Mutating a nanobody against a bacterial S23 ribosomal protein

The target is an S23 ribosomal protein from bacteria: MNYFKELKVWQKAIDLVTDTYLKSMTFPKEEIYGLTSQIRRSAVSVPSNIAEGCGRKSNKDFSNFLGIALGSAFEFETQLIICKNIDYINAIDFQKLEEEVHYIQNMIIKLQSTL

The starting binder is a nanobody: DVQLVESGGGLVQPGGSLRLSCAASGFTFSSSAMGWFRQAPGKEREFIGTISGGTGNTWYAVSEKGRFTISRDNSKNTLYLQMNSLRPEDTAVYYCARIVIRGGRPIFDYWGQGTLVTVSS

The predicted pose of the binder on its target:
Amino acid sequence: MNYFKELKVWQKAIDLVTDTYLKSMTFPKEEIYGLTSQIRRSAVSVPSNIAEGCGRKSNKDFSNFLGIALGSAFEFETQLIICKNIDYINAIDFQKLEEEVHYIQNMIIKLQSTL
Amino acid sequence: DVQLVESGGGLVQPGGSLRLSCAASGFTFSSSAMGWFRQAPGKEREFIGTISGGTGNTWYAVSEKGRFTISRDNSKNTLYLQMNSLRPEDTAVYYCARIVIRGGRPIFDYWGQGTLVTVSS
């Protein structure tokens, strides 16, 4: 159950990280230590906290780390909206990433409800 | 070893179309992210866009205005760039590259030799 690489939510979160790195290549170089760094960090944090929760002994601890992962997914979406509002991401690419992160958010919430 | 061979370049009139191909070998193409660049004479290399290995999603440079489409055929180990409504300023050598993420950043670790596209009347 808690073998983290077999979780679909973890696999989708890894895909989000990869897509985030590929899209953020297009951000201005001035943002390398700003929005680029911040949105990549938020994306990486999602699968990292899912995996950390899988290593815990209790469902309470697992649920707590899923909560941290969900918070990171919300932070990612906030940063994505900022990127769209300042024209770093066009509407089509924004929609793709927003759909990815929404799918992950919903999977985390569903997984928490089973614990 | 990794090899990337571009083809399909040539002379085209303004308003025309070309499809470039990039034949890949020596690695698992279907799981690798790939990208297109171009370099006009006397200019720095310009990023066009990427395509993910896993999701197959395409991501384009912000300056891209919808004239170019990246696609892939994993059964043929081939990456494509469809270019429409070509303009003289699109004249450049076009390169494909494999993308890996190392040290927290995307890196183009292998490049093709390029294919020349000339747009003039």

The site is helical. Target Tyr21, Leu22 and Met25 form a hydrophobic patch, accompanied by acidic Asp15, Asp19, Asp93 and Glu100 and basic Lys23, Arg40 and Lys96. The nanobody's CDR2 loop lies around target Asp19, while CDR3 covers the patch. Numbering is sequential along each chain and follows no antibody scheme.

All structures and outcomes here are computed, and none comes from an assay. Every mutation is in the binder, and each variant is built from and compared with the reference, the best design so far.

For the variant with Thr50 to Phe and Asn57 to Val, predicted binding is worse. Thr50 only grazes target Leu22 and Met25, while Asn57 hydrogen-bonds to target Asp19 and Glu100. The variant has no reliable pose. Valine cannot make those bonds and phenylalanine may crowd the interface, so either could be responsible.

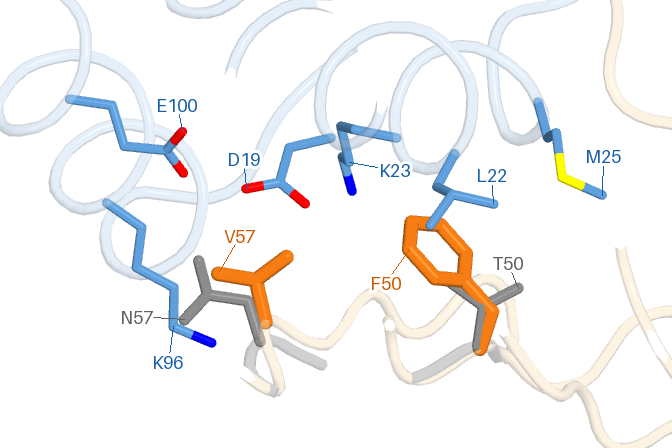
Thr50 to Phe and Asn57 to Val are laid onto the reference pose near target Asp19, Leu22, Met25 and Glu100, with old side chains gray, new ones orange and target residues blue. Dashes in these pictures mark polar contacts in a single prediction; only those that persist from model to model count as bonds in the text.

Trp59 to Asp is a large predicted loss for binding. This CDR2 tryptophan rests against target Asp19, Leu22, Lys23, Asp93, Lys96 and Leu97, and without it the binder's placement is uncertain. Aspartate probably sacrifices that broad packing while adding negative charge near the target's acids.

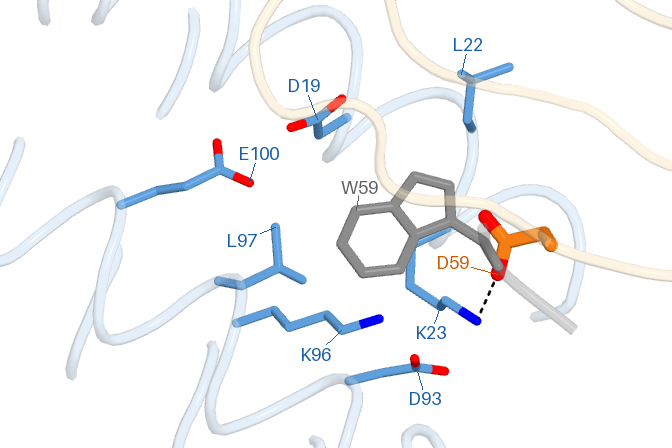
Trp59 to Asp is shown among target Asp19, Leu22, Lys23, Asp93, Lys96 and Leu97.

Binding-wise, the variant with Thr55 to Asn and Trp59 to Arg is predicted to be severely impaired. Thr55 normally touches target Asp15 and hydrogen-bonds to Asp19. No clear pose emerges. Flexible arginine may be a poor substitute for the flat tryptophan ring, though the two mutations are not separated.

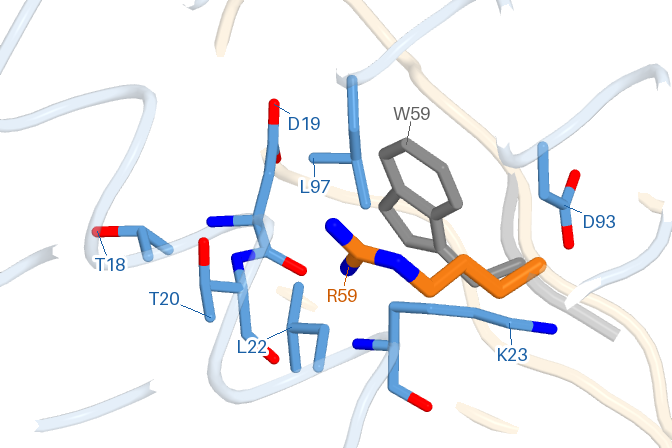
Trp59 to Arg is laid onto the reference pose near target Leu22, Lys23 and Asp93.

With Thr55 to Ser and Gly104 to Leu, the binder is expected to bind about as strongly as the reference. Serine keeps the hydrogen bond to target Asp19 but loses the packing against Asp15. In CDR3, position 104 goes from brushing target Tyr21 and Arg40 to making a backbone hydrogen bond with Arg40. These effects may be small or may cancel, and neither mutation is kept.

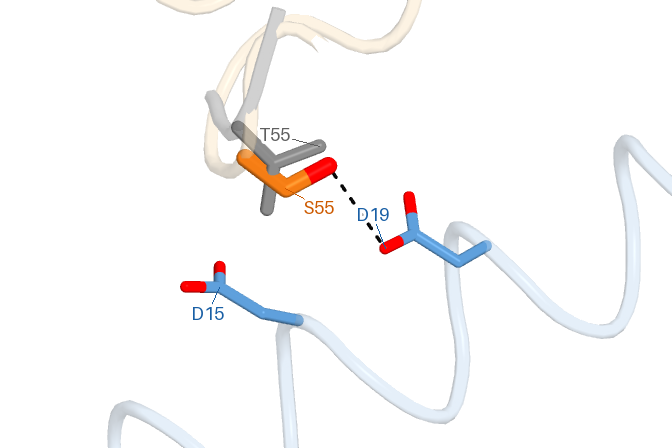
Thr55 to Ser is shown beside target Asp15 and Asp19.

For the variant with Ile99 to Val and Gly104 to Ile, predicted binding is better. The shorter valine retains only light contact with target Leu22, while Ile104 gains a backbone hydrogen bond to target Arg40. That bond may help, but the Leu104 variant has it without a net gain, so neither mutation can take sole credit. Both enter the new reference.

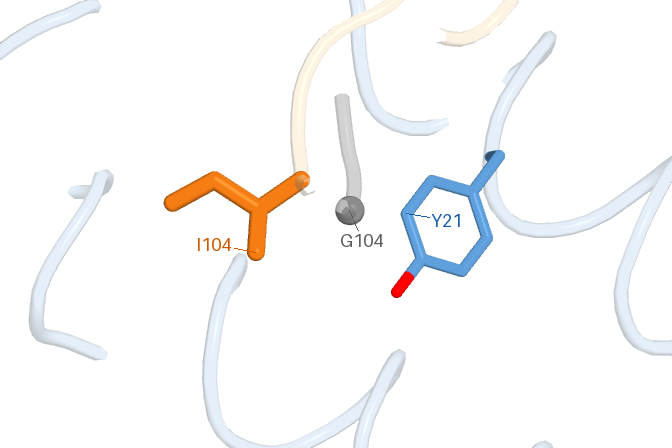
Gly104 to Ile is shown beside target Tyr21.

Trp59 to Lys is a large loss for computed binding. The ring lying against target Leu22, Leu97 and their charged neighbours is gone, and no dependable pose remains. Since both charge signs fare badly here, the likely need is for a broad packing surface.

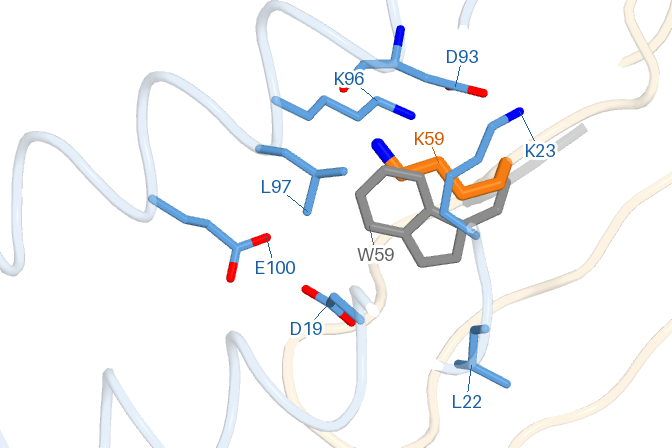
Trp59 to Lys is laid onto the reference pose near target Leu22, Asp93, Lys96 and Leu97.

The Thr55 to Arg variant is impaired in predicted binding. Arginine forms a salt bridge with target Asp15, but gives up threonine's packing and hydrogen bond with Asp19. Binder Ser52 also loses its bond to that aspartate. The new charge pair apparently cannot repay the disrupted network.

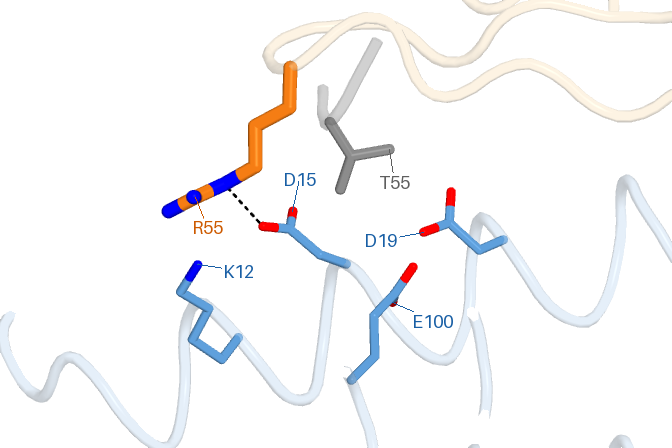
Thr55 to Arg is shown with target Lys12, Asp15, Asp19 and Glu100.

With Arg105 to Gln and Phe108 to Glu, both in CDR3, the binder is expected to bind more weakly than the reference. Arg105 scarcely meets target Arg40, whereas glutamine settles against target Ile32. Glu108 loses most of phenylalanine's contact with target Met25. Replacing hydrophobic packing with a charge is a plausible cause, though glutamine may contribute.

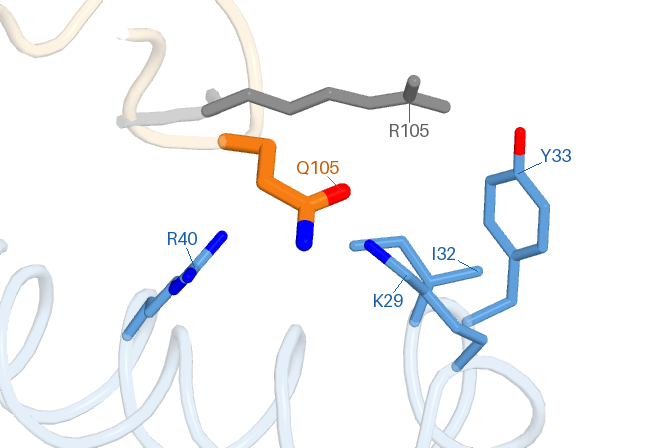
Arg105 to Gln is shown with target Lys29, Ile32, Tyr33 and Arg40.

For the Phe108 to Tyr variant, the modelled interface binds worse. Both rings lie against target Met25, so the contacts do not explain the difference. The added hydroxyl may be unwelcome in these nonpolar surroundings.

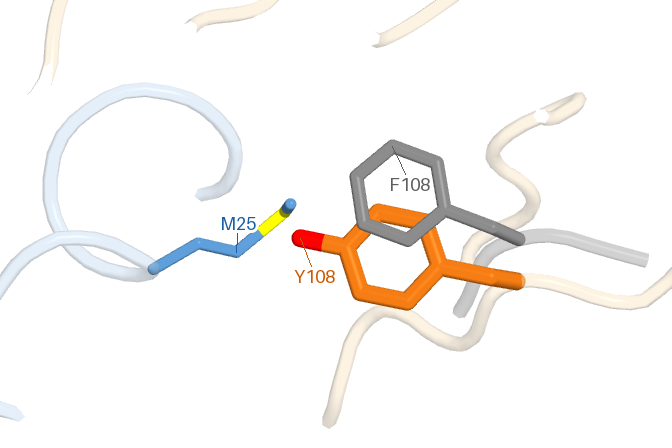
Phe108 to Tyr is shown beside target Met25.

Arg105 to Tyr is predicted to be roughly binding-neutral. Tyrosine trades a marginal contact with target Arg40 for packing against target Ile32. Reaching that residue seems to offer little net benefit, and the reference keeps its arginine.

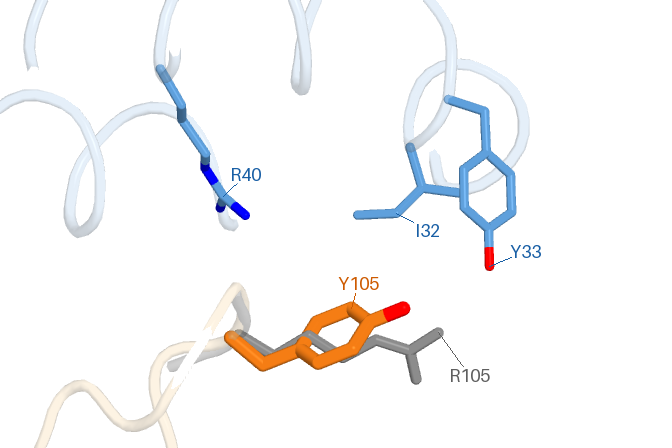
Arg105 to Tyr is shown with target Ile32, Tyr33 and Arg40.

The variant with Thr55 to Phe and Asn57 to Pro is greatly impaired in computed binding. Both original residues hydrogen-bond to target Asp19, and Asn57 also reaches target Glu100. The variant cannot be placed reliably, but neither new side chain can donate a hydrogen bond, which probably matters at these acids.

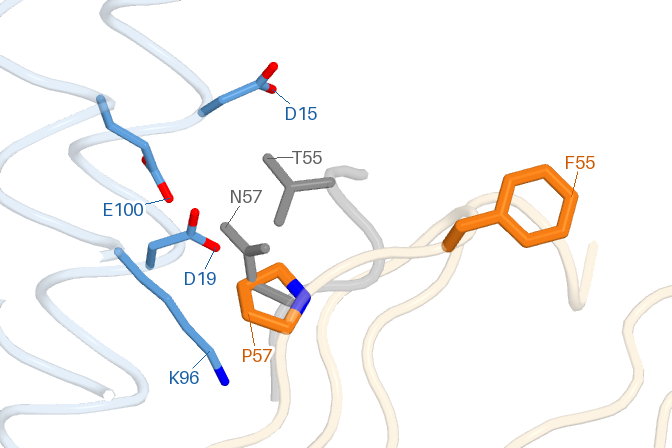
Thr55 to Phe and Asn57 to Pro are shown with target Asp15, Asp19, Lys96 and Glu100.

With Pro106 to Asp, the binder is expected to bind far more weakly than the reference. Proline sits against target Met25 and restricts the CDR3 backbone. The new pose is unresolved, but aspartate may both loosen the loop and put a charge on the hydrophobic patch.

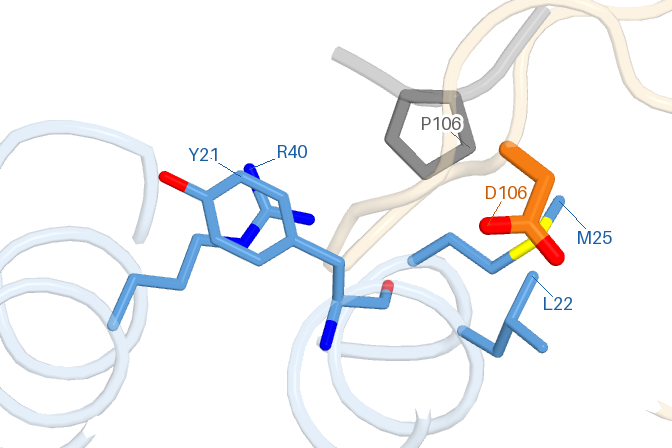
Pro106 to Asp is laid onto the reference pose near target Tyr21, Leu22, Met25 and Arg40.

For Asn57 to Pro alone, predicted binding is far worse. No convincing pose is found. Proline cannot supply the bonds to target Asp19 and Glu100 and may distort CDR2. It suffices for a large loss even with binder Thr55 intact.

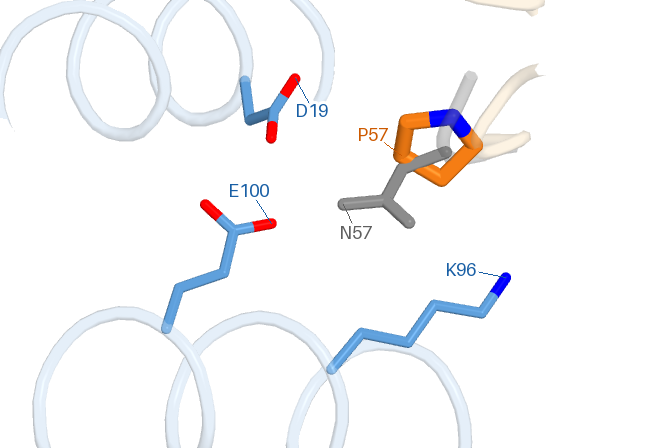
Asn57 to Pro is shown with target Asp19, Lys96 and Glu100.

Thr50 to His together with Ser52 to His is a large predicted loss for binding. Thr50 lies just within reach of target Leu22 and Met25, and Ser52 hydrogen-bonds to target Asp19. The variant's arrangement is uncertain, but either ring may be too bulky for a space that holds a small side chain.

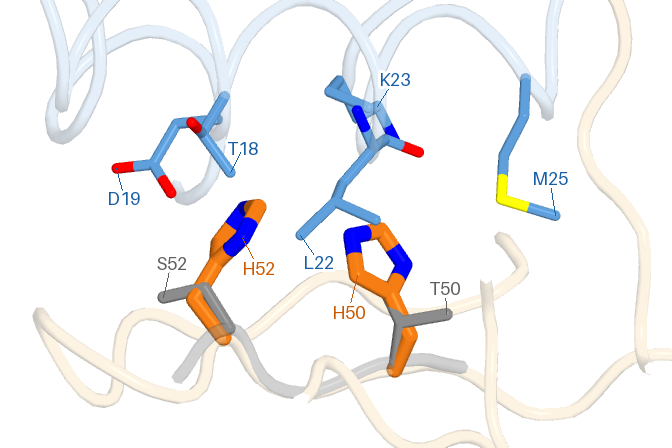
Thr50 to His and Ser52 to His are laid onto the reference pose near target Asp19, Leu22 and Met25.

Binding-wise, the variant with Thr50 to Ser and Asn57 to Asp is modelled as severely impaired. It has no trustworthy pose. Serine removes a methyl group near target Leu22, while aspartate replaces a hydrogen-bond donor with a negative charge facing target Asp19 and Glu100. Repulsion is a likely explanation, though it is not isolated.

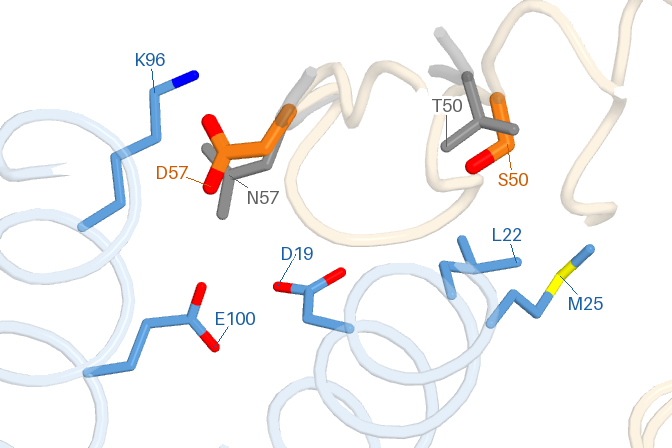
Thr50 to Ser and Asn57 to Asp are shown with target Asp19, Leu22, Met25 and Glu100.

With Asn57 to Asp and Ile104 to Gln, the binder is expected to bind far more weakly than the reference. Its placement is too doubtful to tell whether the backbone bond to target Arg40 survives. Asp57 is shared with the previous variant, which strengthens the case against an acid there without proving it.

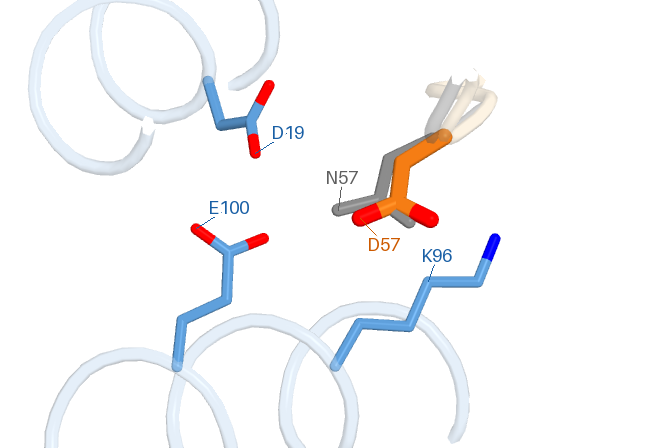
Asn57 to Asp is shown with target Asp19, Lys96 and Glu100.

For the Arg105 to Gly variant, predicted binding is far better. Arginine only skims target Arg40, and glycine only skims target Tyr21 and Arg40, so direct contacts do not explain the gain. Nearby, binder Pro106 now rests on target Tyr21 as well as Met25. Tyrosine at 105 also removes the positive charge, without benefit, so glycine's small size or backbone freedom may be what lets CDR3 settle. The mutation is kept.

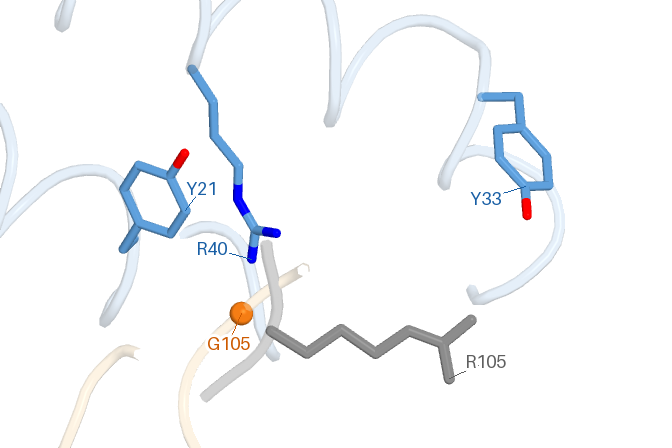
Arg105 to Gly is shown with target Tyr21, Tyr33 and Arg40.

The best design overall carries Ile99 to Val, Gly104 to Ile and Arg105 to Gly: DVQLVESGGGLVQPGGSLRLSCAASGFTFSSSAMGWFRQAPGKEREFIGTISGGTGNTWYAVSEKGRFTISRDNSKNTLYLQMNSLRPEDTAVYYCARVVIRGIGPIFDYWGQGTLVTVSS

It is predicted to bind far better than the starting nanobody, with moderate confidence in the modelled interface.

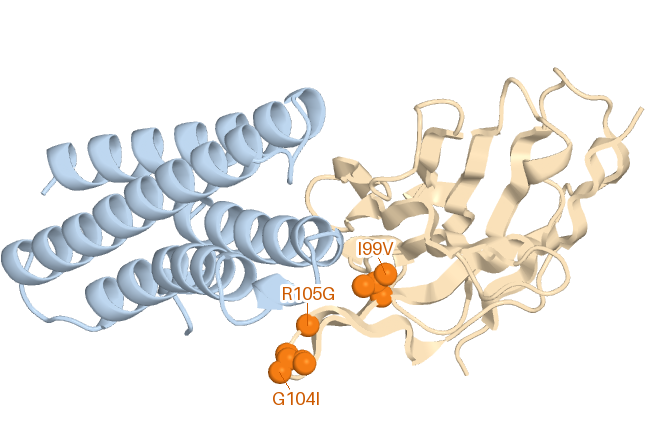
The whole final complex is shown with the target pale blue, the binder pale orange and the side chains that differ from the start as orange spheres.

Against this target, the predictions favor a CDR2 with tryptophan at 59 for broad packing and compact, neutral hydrogen-bond donors at 52, 55 and 57. These donors converge on target Asp19, with Asn57 also reaching target Glu100. Threonine remains at 50, though its replacements appear only in paired mutations.

In CDR3, they favor nonpolar Ile101, Pro106 and Phe108 over target Tyr21 and Met25, and glycine at 105. Val99 and Ile104 are favored as a pair, the latter making a backbone bond to target Arg40. They argue against a charge at 59, proline or probably an acid at 57, bulky side chains among the donors to target Asp19, and added polarity at binder positions 106 and 108.